# Mutating an antibody against a single-stranded DNA-binding protein

The target is the single-stranded DNA-binding protein of Rhodococcus.

Target sequence (residues unprefixed): MALANLSGKGFIIGEIELKFIGDRPVANFPVAFNKDKKNESTGQWEKDKSAVIRCAAWGPLAEFVKENFDAKTEIELSGEFYIRPYEKDGETRQSAELTVRTVSSPIPKRKSNNDAPADPWGSA

Starting antibody Fv (heavy chain H: and light chain L:, each numbered sequentially): VH: EVQLQQSGAELVRAGSSVKMSCKASGYTFTNYAINWVKQRPGQGLEWIGYIYPNNGNTKYNEKFKGKTTLTVDKSSSTAYMQLRSLTSEDSAVYFCARAYFQYDTSALDYWGQGTTLTVSS VL: DIQMTQTTSSLSASLGDRVTISCRASQDIEDNVNWYQQKPDGTVSLLIYYASDLQSGVPSRFSGSGSGTDYSLTISNLEQEDIATYFCQQAFVYPFTFGGGTKLEIK

Nothing here is measured in a laboratory; structures and effects on binding alike are a model's predictions.

## 1. What do L:Glu30→Trp and L:Tyr50→Phe do?

The mutant comes out far behind the starting design in the prediction. L:Glu30 forms a salt bridge with Arg24, whereas L:Tyr50 only grazes Arg101. The mutant has no reliable modelled position, but losing the charge opposite Arg24 is a plausible cost.

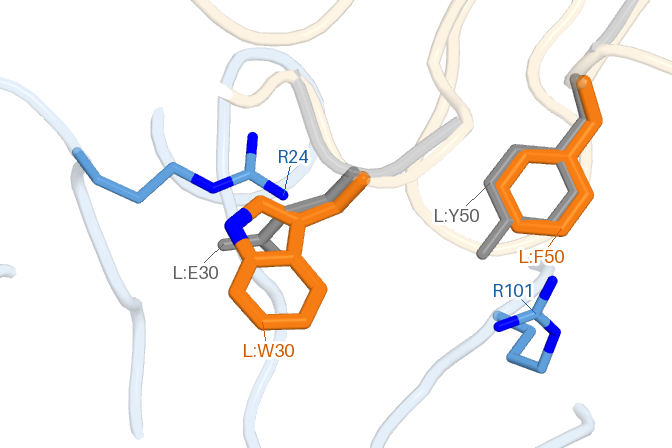
L:Glu30→Trp and L:Tyr50→Phe, with old side chains gray, new ones orange, and the target's Arg24 and Arg101 blue. Only one of the repeated predictions is pictured each time, with dashes for its possible hydrogen bonds; some don't hold up in repeat predictions, and the text doesn't count them.

## 2. How do H:Asn54→His and H:Tyr103→Thr fare?

They come out about level, so the starting design remains the incumbent. Neither residue at H:54 keeps a steady contact. H:Tyr103 only brushes Leu61 and Arg101, while threonine forms a backbone-to-backbone hydrogen bond with Arg101, without evident net benefit.

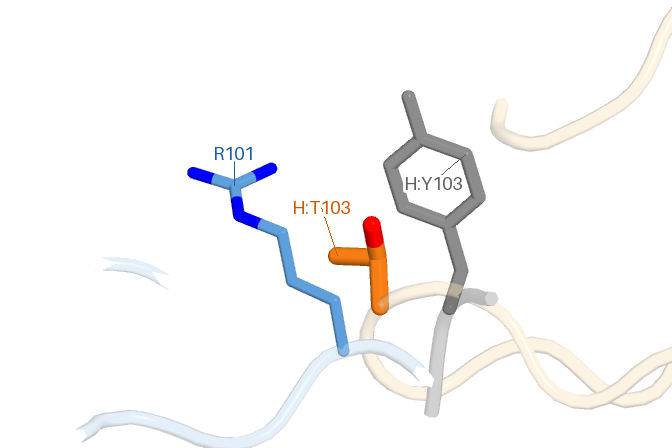
H:Tyr103→Thr beside Arg101.

## 3. What about L:Tyr50→Trp with L:Ala91→Tyr?

The prediction puts this pair behind the incumbent. L:Tyr50 and L:Ala91 just reach Arg101 and Pro60, respectively. Larger side chains may crowd the interface, though the mutant's placement is too uncertain to show it.

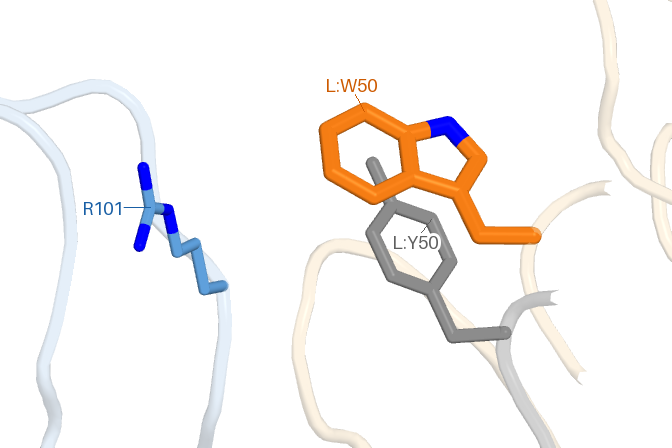
L:Tyr50→Trp near Arg101.

## 4. What follows from H:Tyr50→Ile and L:Phe96→Arg?

This mutant falls far behind. H:Tyr50 lies against Phe64 and hydrogen-bonds to Glu67, and L:Phe96 rests on Pro60, all on one target helix. No dependable complex emerges, perhaps because isoleucine lacks both ring and hydroxyl, and arginine brings charge to a nonpolar contact.

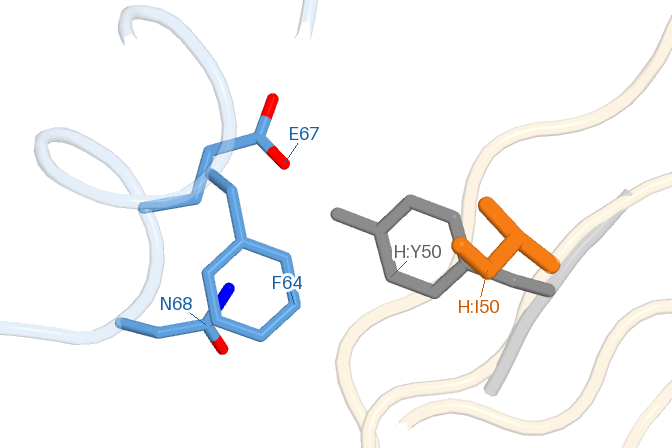
H:Tyr50→Ile with Phe64, Glu67 and Asn68.

## 5. Where do L:Tyr50→Ser and L:Tyr94→Ser land?

They land far behind in the prediction, with no clear binding arrangement. L:Tyr50 hardly meets the target, but L:Tyr94 covers Pro60 and Glu63. Serine is probably too short to replace that ring, although the two mutations are not separated.

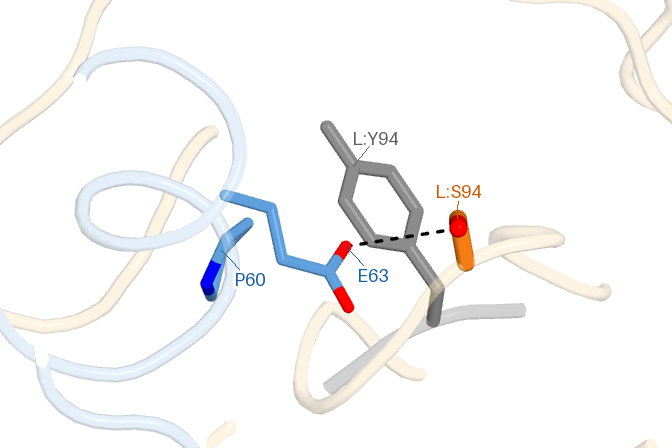
L:Tyr94→Ser beside Pro60 and Glu63.

## 6. What happens with H:Asn31→Lys and L:Val93→Arg?

The mutant comes out ahead and becomes the incumbent. Where H:Asn31 has no steady contact, lysine forms a salt bridge with Glu76 and lies along Ser104 and Ile107. In CDR-L3, arginine trades valine's contact with Arg24 for a salt bridge with Asp23.

The antibody also shifts: H:Tyr52 gains Phe69 and the Ser105 backbone, while H:Lys59 loses its salt bridge with Glu63. Pairing with two acidic sites plausibly helps, but neither mutation can be credited alone.

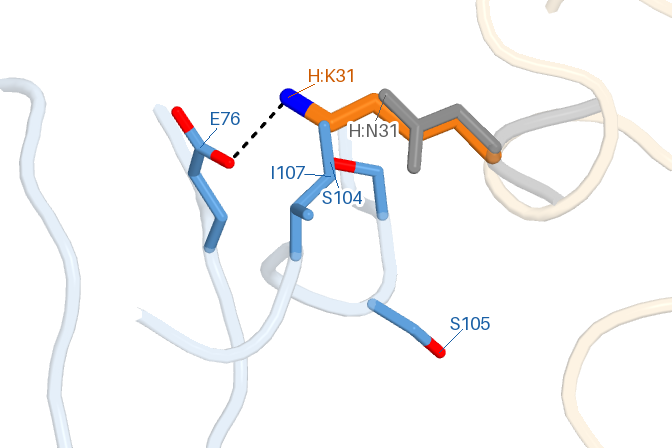
H:Asn31→Lys with Glu76, Ser104, Ser105 and Ile107.

## 7. How do H:Tyr52→Asp and H:Tyr103→Pro compare?

They come out far behind the new incumbent, and the model cannot settle on a complex. H:Tyr52 touches Phe64, Asn68 and Phe69 and hydrogen-bonds to Ser105. H:Tyr103 now lies against Glu80 and Arg101, bonding to the latter's backbone. Aspartate probably suits the aromatic patch poorly, and proline restricts the loop and lacks a backbone NH.

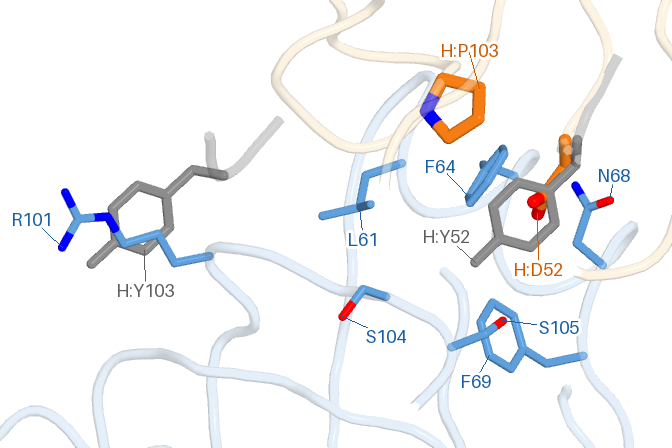
H:Tyr52→Asp and H:Tyr103→Pro with Phe64, Asn68, Phe69, Arg101 and Ser105.

## 8. What comes of H:Lys31→Asn with H:Phe101→His?

This pair ends up behind in the prediction. It removes the lysine that pairs with Glu76 and puts a more polar ring where H:Phe101 meets Pro60, Leu61 and Phe64. Either change could hurt, and the new contacts cannot be assigned reliably.

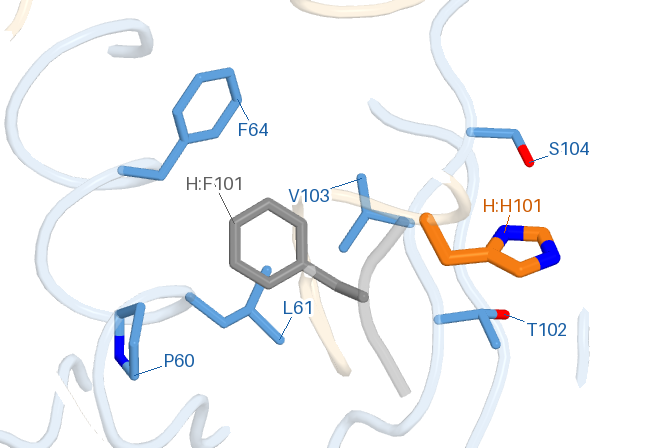
H:Phe101→His with Pro60, Leu61 and Phe64.

## 9. What is the effect of H:Tyr50→Leu and H:Tyr52→Gln?

The mutant trails far behind, with no trustworthy fit to the target. Both CDR-H2 tyrosines press against Phe64 while hydrogen-bonding nearby. Leucine is nonpolar and glutamine polar, but neither offers a broad ring with a polar tip, which may be what this site needs.

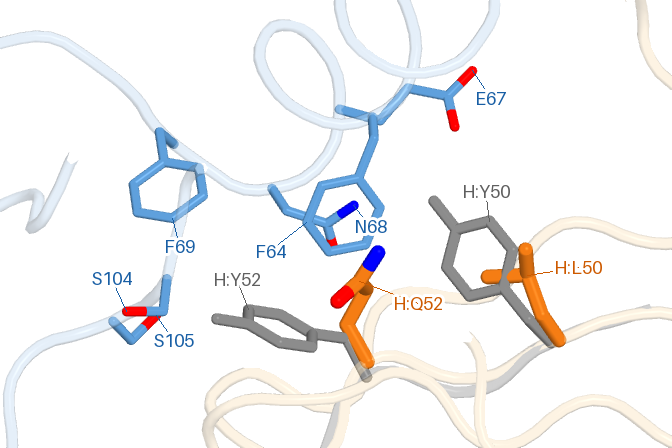
H:Tyr50→Leu and H:Tyr52→Gln with Phe64, Glu67, Asn68, Phe69 and Ser105.

## 10. How do H:Tyr103→Asp and L:Phe96→Ser turn out?

The prediction places them far behind and leaves the complex unresolved. Aspartate replaces a ring next to Glu80, risking repulsion, while serine removes the ring over Pro60. Mutant 4 also loses L:Phe96 and fares similarly, which suggests that this ring matters without proving it.

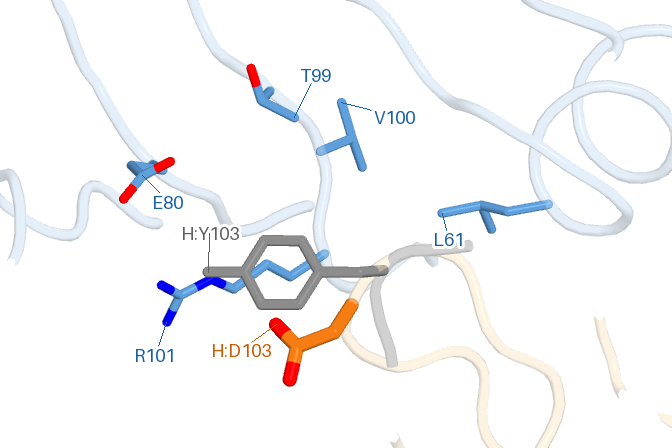
H:Tyr103→Asp with Leu61, Glu80, Thr99, Val100 and Arg101.

## 11. What do H:Gln102→Asn and H:Asp104→Gly do?

They come out ahead, and both are carried forward. Asparagine keeps glutamine's contact with Arg101 and adds a hydrogen bond. Glycine gives up aspartate's salt bridge with Arg24 and its packing against Trp58, only skimming that surface.

Elsewhere, H:Tyr103 gains Thr99 and H:Ser106 gains Pro60, while the bonds from H:Lys31 to Glu76 and H:Tyr50 to Glu67 drop out. Glycine may let CDR-H3 settle more comfortably, but these mixed changes do not fully explain the gain.

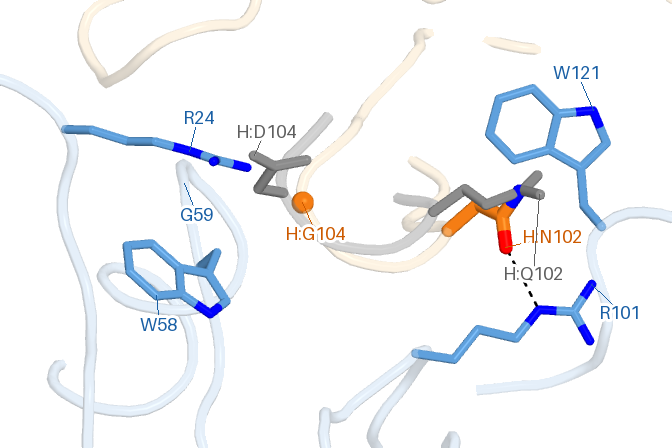
H:Gln102→Asn and H:Asp104→Gly with Arg24, Trp58, Gly59 and Arg101.

## 12. What about H:Tyr27→Asp and H:Tyr32→His?

The prediction is essentially a tie, and the incumbent stays. Neither CDR-H1 position holds a lasting target contact before or after, which fits the outcome.

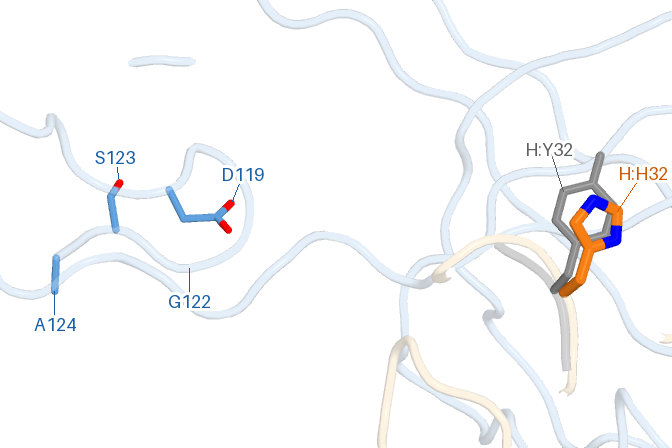
H:Tyr32→His with Asp119, Gly122, Ser123 and Ala124.

## 13. Where do H:Gly26→Tyr and H:Asn102→Glu land?

They finish about level and are not kept. H:26 has no steady contact either way. The antibody shifts, and glutamate replaces asparagine's hydrogen bond to Arg101 with a salt bridge. The cost of stripping water from the charges may offset their attraction.

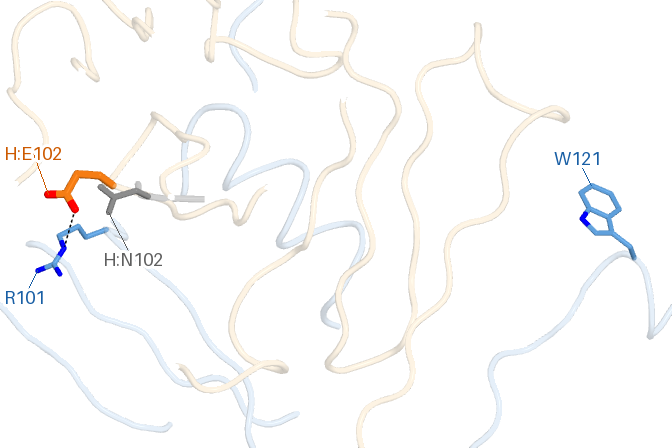
H:Asn102→Glu with Arg101 and Trp121.

## 14. How do H:Arg98→Lys and H:Tyr103→Gln fare?

This mutant comes out roughly even, leaving the incumbent in place. Neither residue at H:98 steadily engages the target. Glutamine loses tyrosine's packing across Gly79, Glu80 and Thr99 to Arg101, but hydrogen-bonds to Arg101. A shift restores the bonds to Glu76 and Glu67 while dropping others, so gains and losses may cancel.

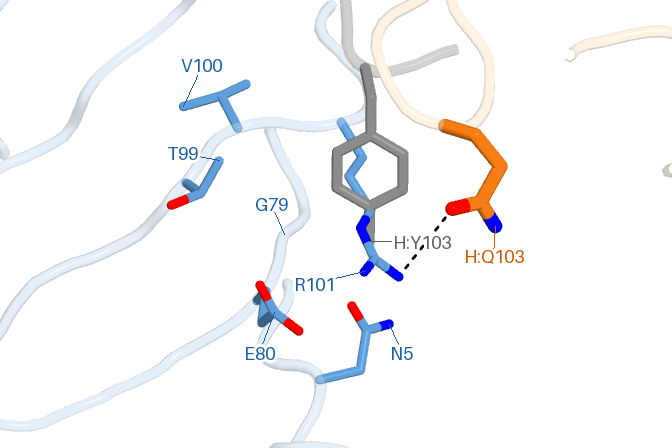
H:Tyr103→Gln with Gly79, Glu80, Thr99, Val100 and Arg101.

## 15. What follows from H:Asn54→Gly and H:Tyr100→Phe?

The pair moves ahead in the prediction, giving a new incumbent. Glycine surrenders asparagine's hydrogen bond and close contact with Ser105, and H:Tyr52 now leans on that serine. H:Tyr100 only grazes Arg101, and phenylalanine keeps no steady contact. Glycine may make room for H:Tyr52, but the contacts leave the cause open.

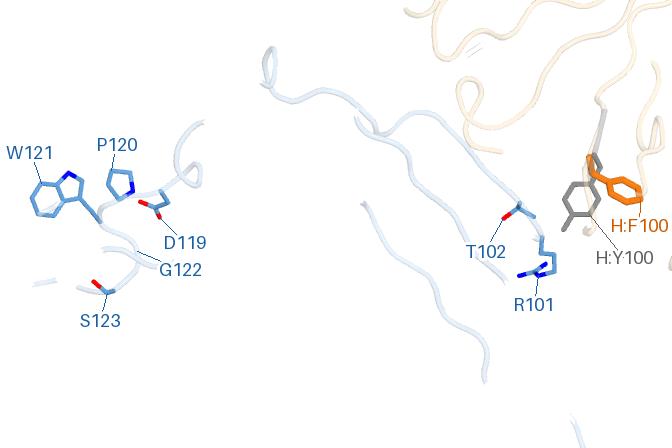
H:Tyr100→Phe with Arg101, Thr102 and Asp119 to Ser123.

## 16. What happens with H:Phe100→Tyr and H:Tyr103→Lys?

The mutant comes out far behind. The restored H:Tyr100 gains contact with Thr102, but H:Lys103 scarcely reaches Arg101, losing the ring's broad packing and the backbone hydrogen bond. H:Asn102 also stops packing against Arg101. Since earlier incumbents carry H:Tyr100, and neutral threonine and glutamine are tolerated at H:103, repulsion between lysine and Arg101 is a reasonable suspect.

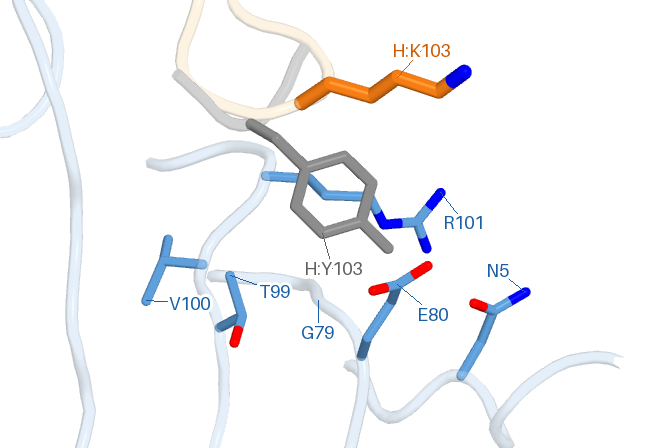
H:Tyr103→Lys with Glu80, Thr99, Val100 and Arg101.

## Which design leads overall?

Mutant 15 does, coming out far ahead of the start in the prediction, with moderate confidence in its modelled interface. It carries H:Asn31→Lys, H:Asn54→Gly, H:Tyr100→Phe, H:Gln102→Asn, H:Asp104→Gly and L:Val93→Arg.

Final sequence: VH: EVQLQQSGAELVRAGSSVKMSCKASGYTFTKYAINWVKQRPGQGLEWIGYIYPGNGNTKYNEKFKGKTTLTVDKSSSTAYMQLRSLTSEDSAVYFCARAFFNYGTSALDYWGQGTTLTVSS VL: DIQMTQTTSSLSASLGDRVTISCRASQDIEDNVNWYQQKPDGTVSLLIYYASDLQSGVPSRFSGSGSGTDYSLTISNLEQEDIATYFCQQAFRYPFTFGGGTKLEIK

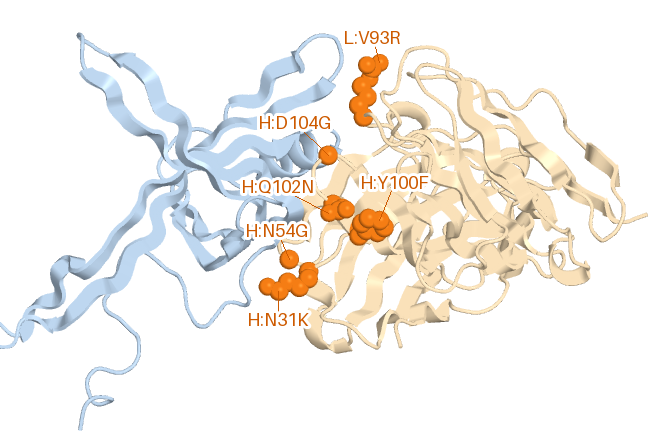
The final complex, with the target pale blue, the antibody pale orange and side chains that differ from the start as orange spheres.

## What does this target want from a binder?

The predictions favor aromatic rings along the helix from Pro60 to Asn68: H:Tyr50, H:Tyr52 and H:Phe101 around Phe64, and L:Tyr94 and L:Phe96 at Pro60. H:Asn55 and H:Asn57 add hydrogen bonds at the helix's end.

Around that core they favor complementary charges: L:Glu30 for Arg24, L:Arg93 for Asp23, and H:Lys31 for Glu76, a salt bridge present again in the final model. The strand bearing Arg101 suits an uncharged residue at H:103 that can hydrogen-bond, and accepts asparagine or glutamate at H:102. Glycine fits at H:54 and H:104, even at the expense of polar contacts.

The predictions argue against replacing the helix-facing rings with small, aliphatic or more polar side chains, removing the charge at L:30, enlarging L:50 and L:91 together, or placing charge or proline at H:103. Because every mutant changes two positions, each single-position preference remains an inference.